Client: The target is a tryptophan synthase beta chain-like PALP domain-containing protein from Bacteria candidate phyla.

Target sequence: MGIEADLIYAGSAGGTQAGLILGSKALGMKLQSVGVSPIYWEDKIDRIQQAANSAAELLKLDIQIDGNEINNTDAYIGQAYGVLTPECIQALKIVAQMEGVFLDPVYTSKAFAGLIDHIRKGQISSDQTVIFLHTGGTPALFAYNQELTDVSI

Starting binder: MPRKKKKIKIFIFGPFLKDNPELIEKARKLLNRAIALYESGGDPEEIQEALDDYNEVIKNSSGARLIEIDPEEIKEQ

Consultant: All structures and binding outcomes here are computed predictions, not measurements.

Client: In the first trial, what happens to binding with R28→M and Q77→M in the binder?

Consultant: Predicted binding is roughly unchanged, so the starting design remains our reference, the best so far. In the binder's first helix, M28 keeps arginine's contact with target F102 and adds A96. At the tail, M77 settles against target Q90 and I94, which glutamine only grazed. The added packing brings no evident benefit.

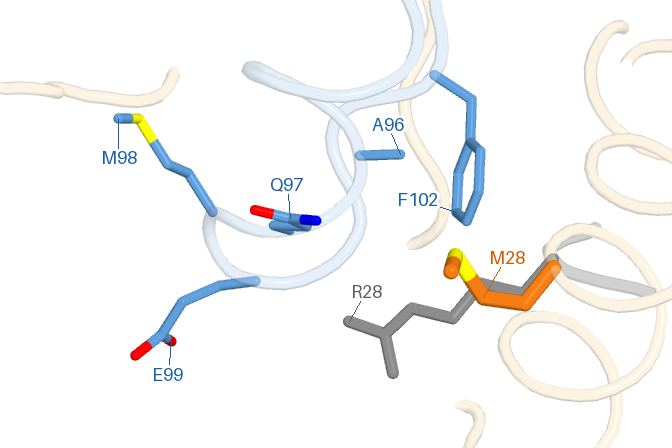
R28→M near target A96 and F102, with the old side chain gray, the new one orange and target residues blue. Here and below, any dashes link polar atoms that lie close in one sampled model; the text follows the consensus of the predictions, so the two can differ.

Client: Do G14→P, Y38→F and I58→L strengthen the binder's hold?

Consultant: No, predicted binding weakens, and no reliable pose emerges. Binder Y38 lay against target L84 and I89 and hydrogen-bonded to the L84 backbone, using a hydroxyl phenylalanine lacks. Binder I58 touched target F102, and proline restricts a loop where glycine allowed freedom. Any of these could be responsible.

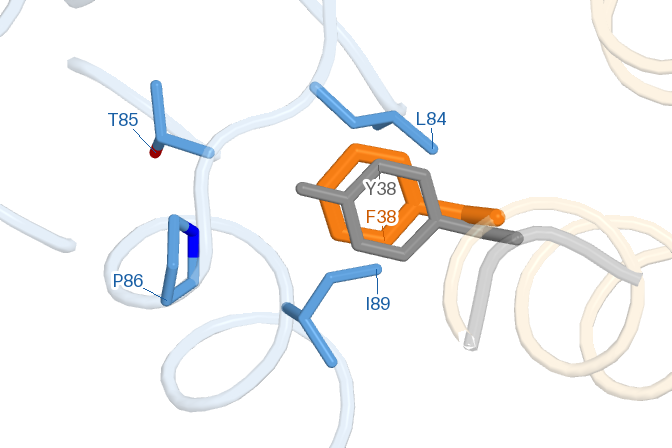
Y38→F beside target L84 and I89.

Client: Do K6→R and Q48→E help or hurt?

Consultant: Neither, by prediction. Binder K6, in a loop, rested on target S126, which arginine only brushes. Position 48, in the second helix, has no lasting target contact either way. Both seem peripheral.

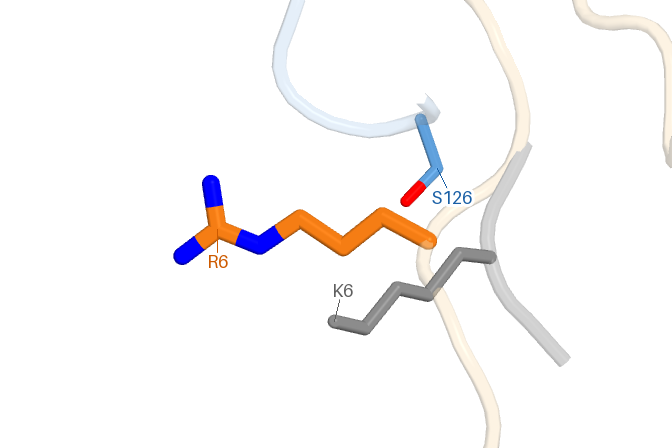
K6→R beside target S126.

Client: I'm considering ordering the I35→E, L51→I variant. Does it bind better or worse than the reference?

Consultant: Worse, in the prediction, with no trustworthy pose. Binder I35 lay against target I89 and K93, and binder L51 against P105. A charge beside I89 may be costly, or the beta-branched isoleucine may suit its helix poorly; this trial cannot separate them.

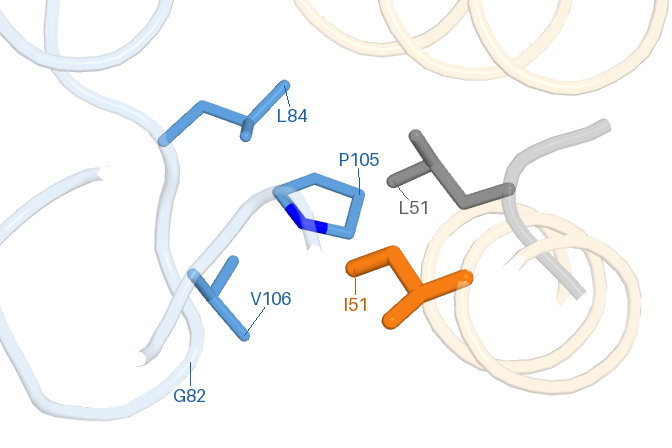
L51→I near target L84 and P105.

Client: Could I74→R and Q77→D cost the binder some grip?

Consultant: No, the predicted grip stays as before. Binder I74, in the last helix, nestled against target I116, I119 and R120, whereas arginine just skims R120. D77 remains marginal. New contacts elsewhere, such as binder I69 with target I119, may compensate.

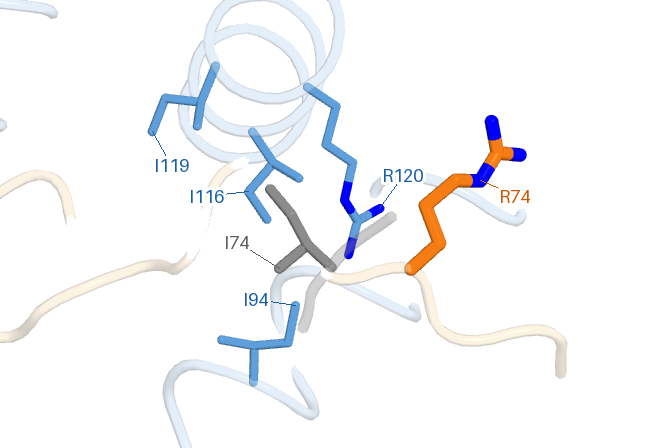
I74→R near target I116, I119 and R120.

Client: What happens if we go with F13→Y, E39→L and I47→Y?

Consultant: Predicted binding hardly moves. In the binder's first strand, Y13 loses phenylalanine's packing on target I131 and Y144 but keeps the backbone hydrogen bonds to F132 and H134. L39 gives up the salt bridge to target K93, and position 47 still only grazes target L84. That salt bridge appears dispensable.

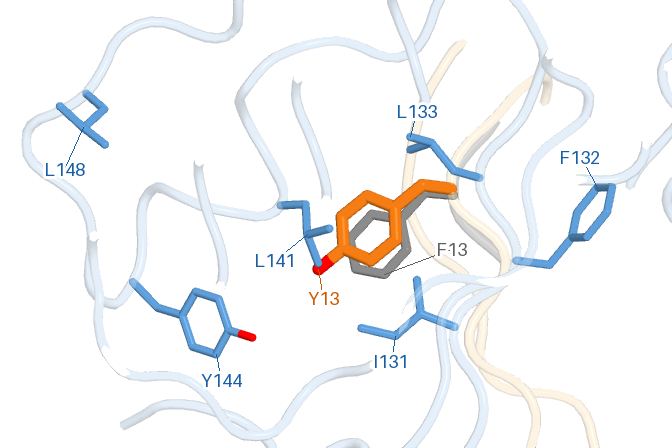
F13→Y near target I131, F132 and Y144.

Client: Do R28→M and Y54→R strengthen the hold?

Consultant: No, binding is predicted to weaken, and the pose becomes uncertain. Binder Y54, in the second helix, covered target F102, L103 and P105 and hydrogen-bonded to the L103 backbone. Since M28 was tolerated earlier, the likelier cause is putting charged arginine on this nonpolar patch.

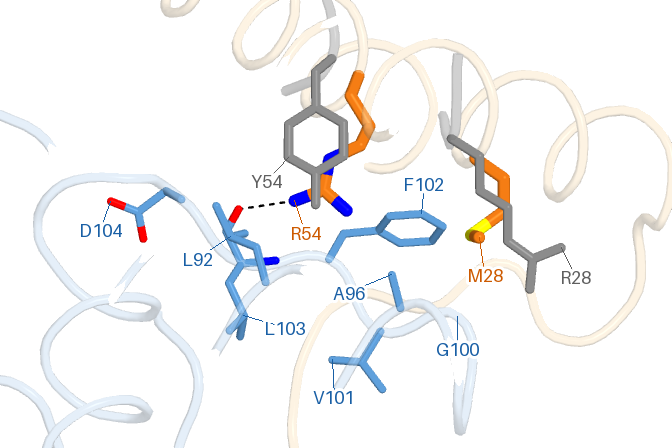
Y54→R and R28→M around target A96, F102 and L103.

Client: Do I12→F and S62→P help or hurt?

Consultant: They help greatly in the prediction, and this becomes the reference. In the first strand, F12 keeps isoleucine's contacts with target V101 and F132 and also reaches L103. Nearby, binder P15 gains a backbone hydrogen bond to target F102. The ring plausibly fills a hydrophobic hollow better. Position 62 makes no stable target contact, though proline could help by stiffening its loop.

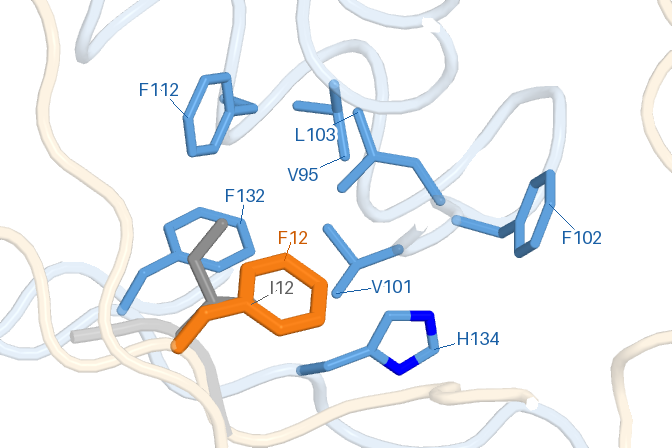
I12→F among target V101, L103 and F132.

Client: Would a variant with F12→I and R65→K bind better or worse?

Consultant: Worse; predicted binding drops. Binder I12 touches target H134 but loses L103, and the backbone bond from binder P15 to target F102 disappears. In the second strand, K65 preserves arginine's contacts with target E99 and V101. With P62 still present, this points to F12 as a source of the earlier gain.

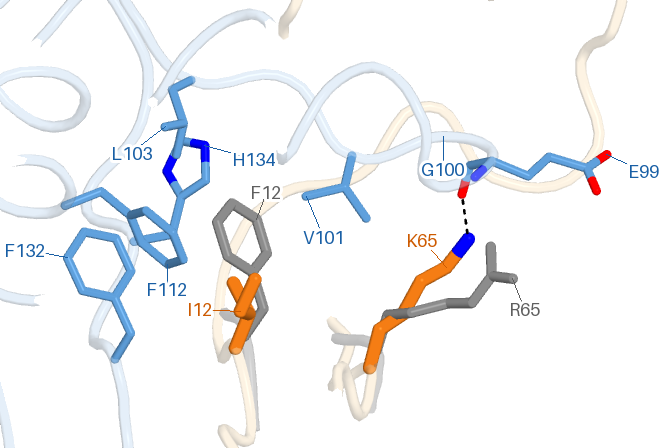
F12→I and R65→K near target E99, V101 and L103.

Client: Could F12→L and F16→R loosen the grip?

Consultant: Yes, the predicted grip loosens sharply. Binder L12 also misses target L103, and P15 again loses its bond to target F102. In the adjoining loop, binder F16 rested on target V101, which arginine scarcely reaches. Losing both rings may compound the damage, despite a new salt bridge from binder R65 to target E99.

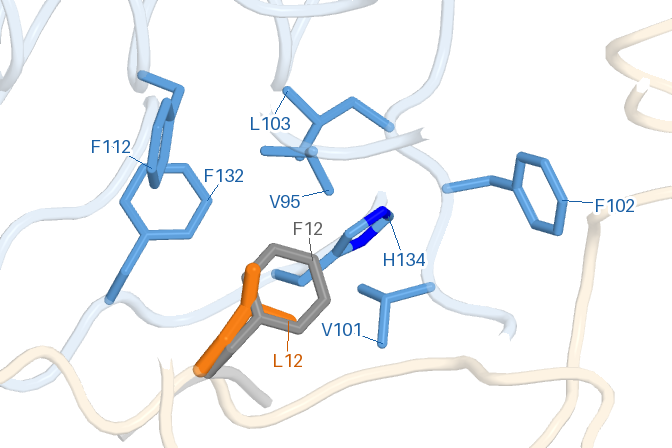
F12→L among target V101, L103 and F132.

Client: What happens with I10→R, R65→I and L66→F?

Consultant: Predicted binding weakens, and the binder shifts. R10 trades packing on target L115 for a hydrogen bond to the E99 backbone. The binder's second strand now pairs with the target, I65 bonding to H134 and I67 to F132, while F66 meets target I131 and L133. Binder K9 loses its backbone bond to target V130. A charge on the first strand's hydrophobic face may encourage this rearrangement.

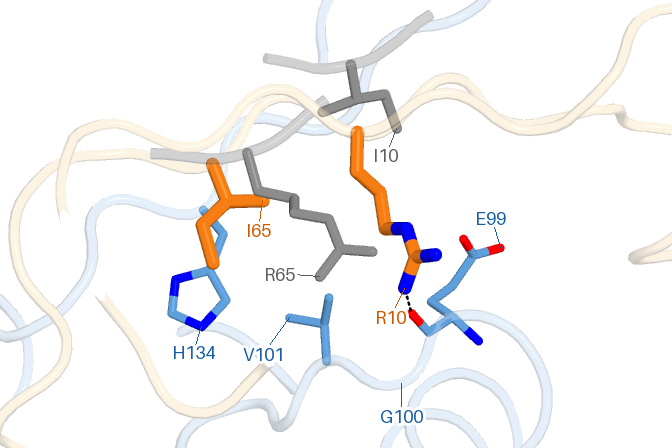
R65→I and I10→R near target E99, V101 and H134, with the old binder laid onto the new pose.

Client: Do P44→N, N55→M and I74→L strengthen the hold?

Consultant: Yes, predicted binding strengthens, and all three pass into the new reference. In the second helix, M55 keeps asparagine's contact with target P105 and extends to D104. L74 retains packing on target I116 and I119 and a backbone bond to R120, while position 44 stays clear of the target. Methionine's longer reach may contribute, but no mutation is isolated.

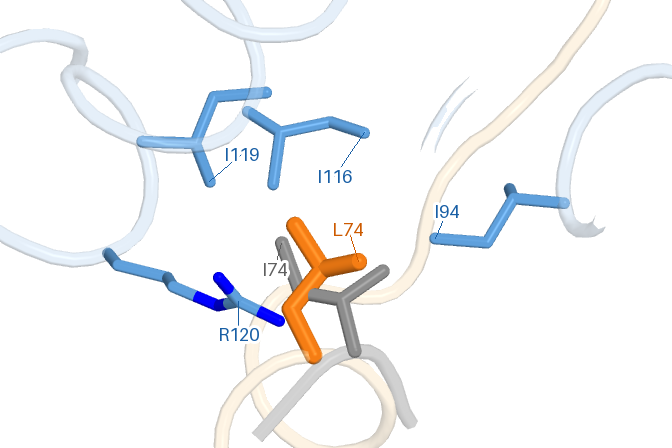
I74→L beside target I116, I119 and R120.

Client: Do P15→N and F16→V help or hurt?

Consultant: They help, by prediction, and this is now the reference. Binder N15 keeps its packing and backbone bond with target F102 but leaves H134. V16 only brushes target G100, where phenylalanine lay against G100 and V101. Binder I24 gains contact with target F102. The contacts don't readily explain the improvement; the loop may simply sit more comfortably.

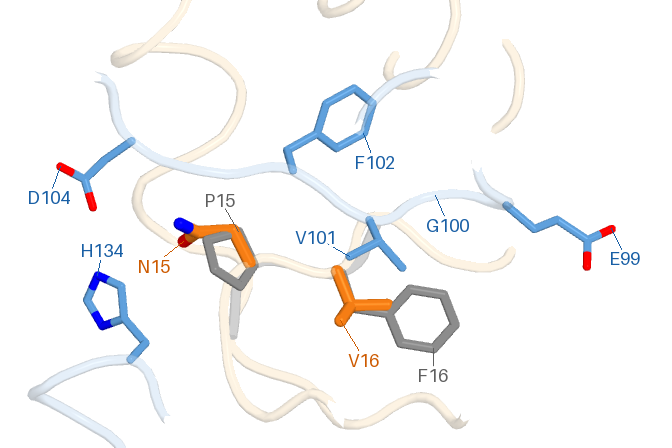
P15→N and F16→V near target G100, V101, F102 and H134.

Client: Suppose I order I8→V, N15→P and I24→L. Better or worse?

Consultant: Worse, as modelled. Binder V8 still meets target I119 and I124, with a smaller side chain, and L24 still meets G100 and F102. P15 keeps the backbone bond to target F102 but packs on H134 instead. Binder R28 and R65 lose hydrogen bonds to the backbone of target M98 and E99, respectively. No single cause stands out.

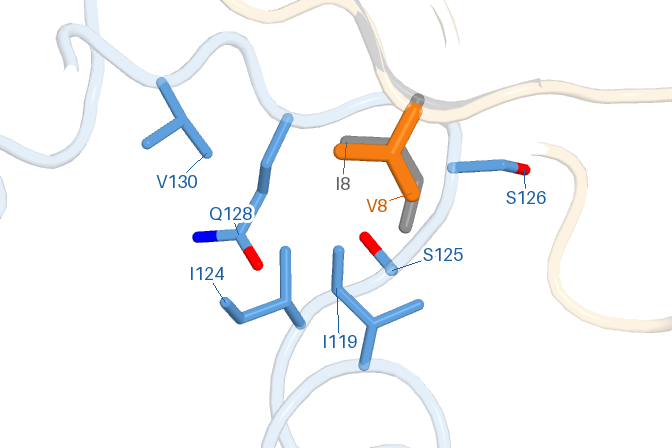
I8→V beside target I119 and I124.

Client: Could I10→L and F12→M cost some grip?

Consultant: Yes, the predicted grip loosens. Binder L10 sits more closely against target F112, L115, V130 and F132, but M12 exchanges target L103 for F112, and binder I67 and I69 lose F112. Like isoleucine and leucine at position 12, methionine misses L103, suggesting that shape matters beyond hydrophobicity.

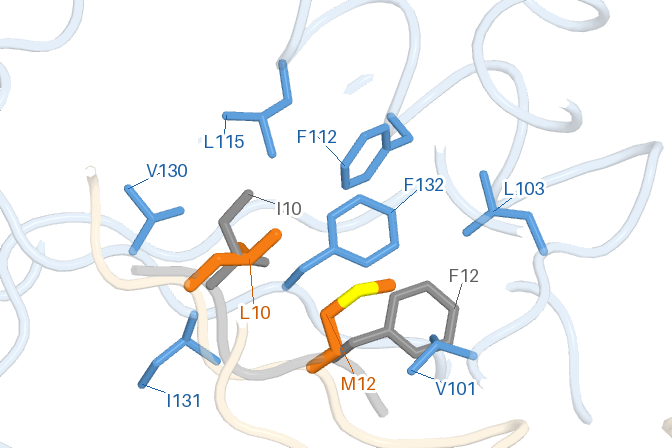
F12→M and I10→L among target L103, F112, L115 and F132.

Client: What happens with I10→V, N15→P and Y54→V?

Consultant: Predicted binding gets weaker. Binder V10 gains closer contact with target L115 and V130, but P15 loses both packing and backbone bonding with F102. V54 still touches target F102 but cannot make tyrosine's hydrogen bond to the L103 backbone. Weaker anchoring along this target loop is a plausible cause.

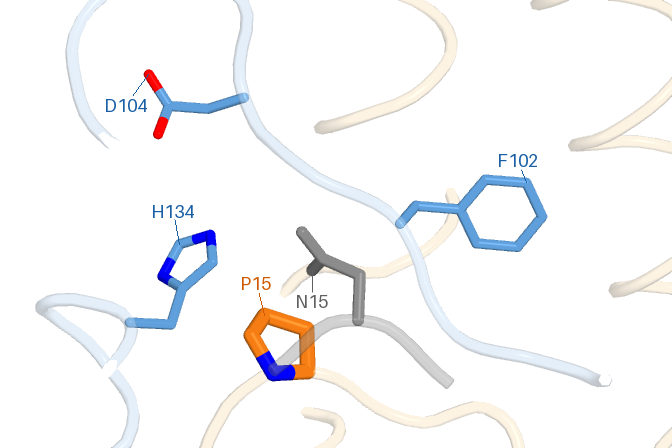
N15→P near target F102, D104 and H134.

Client: Do L17→E and I67→R strengthen the hold?

Consultant: No, predicted binding falls steeply. Binder E17 keeps the backbone bond to target G100 but sets a charge against F102. In the second strand, R67 keeps target M98 and bonds to the E99 backbone but loses F112. Binder F12 also loses target L103, and N15 its backbone bond to F102. Charges beside these nonpolar residues probably disturb the fit.

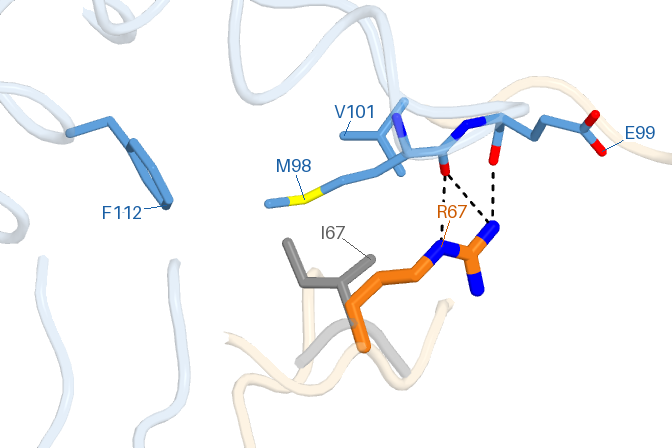
I67→R near target M98, E99 and F112.

Client: Do F13→M and L31→N help or hurt?

Consultant: They hurt badly in the prediction. Binder M13 retains packing on target I131 and L133 and both backbone bonds. In the first helix, N31 replaces leucine's packing on target L92 with a hydrogen bond to its backbone. That lost hydrophobic contact is a reasonable suspect, though removing the ring at 13 may also matter.

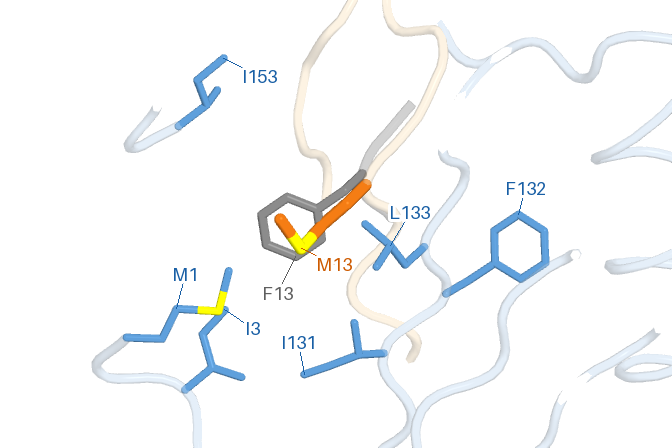
F13→M beside target I131, F132 and L133.

Client: Which design comes out best overall?

Consultant: The one carrying I12→F, P15→N, F16→V, P44→N, N55→M, S62→P and I74→L. It is predicted to bind far better than the start, with a confidently modelled interface.

Final binder: MPRKKKKIKIFFFGNVLKDNPELIEKARKLLNRAIALYESGGDNEEIQEALDDYMEVIKNSPGARLIEIDPEELKEQ

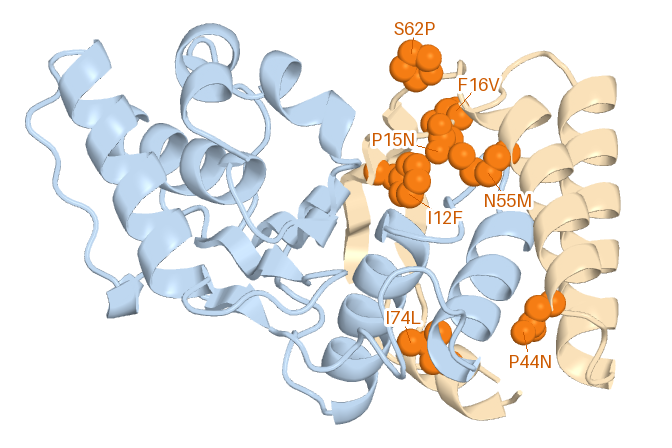
The final complex, with the target pale blue, the binder pale orange and side chains differing from the start as orange spheres.

Client: What does this target want from a binder?

Consultant: The predictions favor a strand paired with the target's own, with binder K9, F11 and F13 making backbone hydrogen bonds to target V130, F132 and H134. The clearest side-chain preference is phenylalanine at binder position 12, reaching target V101, L103 and F132. Position 13 appears to tolerate either phenylalanine or tyrosine.

They also favor enclosing target F102 with largely nonpolar side chains, including binder L17, I24, Y54 and I58. Hydrogen bonds fasten that target loop's backbone: binder L17 to G100, N15 to F102 and Y54's hydroxyl to L103. Around this, the favored design puts hydrophobic binder residues on matching target surfaces: I8 on I119 and I124, L31 on L92, I35 and Y38 on I89, L51 and M55 on P105, and I67 and I69 on M98 and F112.

The predictions argue against aliphatic replacements at binder position 12, charges at 10, 17, 35, 54 or 67, and a polar residue at 31, although each was tested alongside other mutations. Binder positions 6, 39, 48 and 77 look more forgiving. Extra contacts alone do not guarantee better predicted binding, particularly when a new hydrogen bond comes at the expense of hydrophobic packing.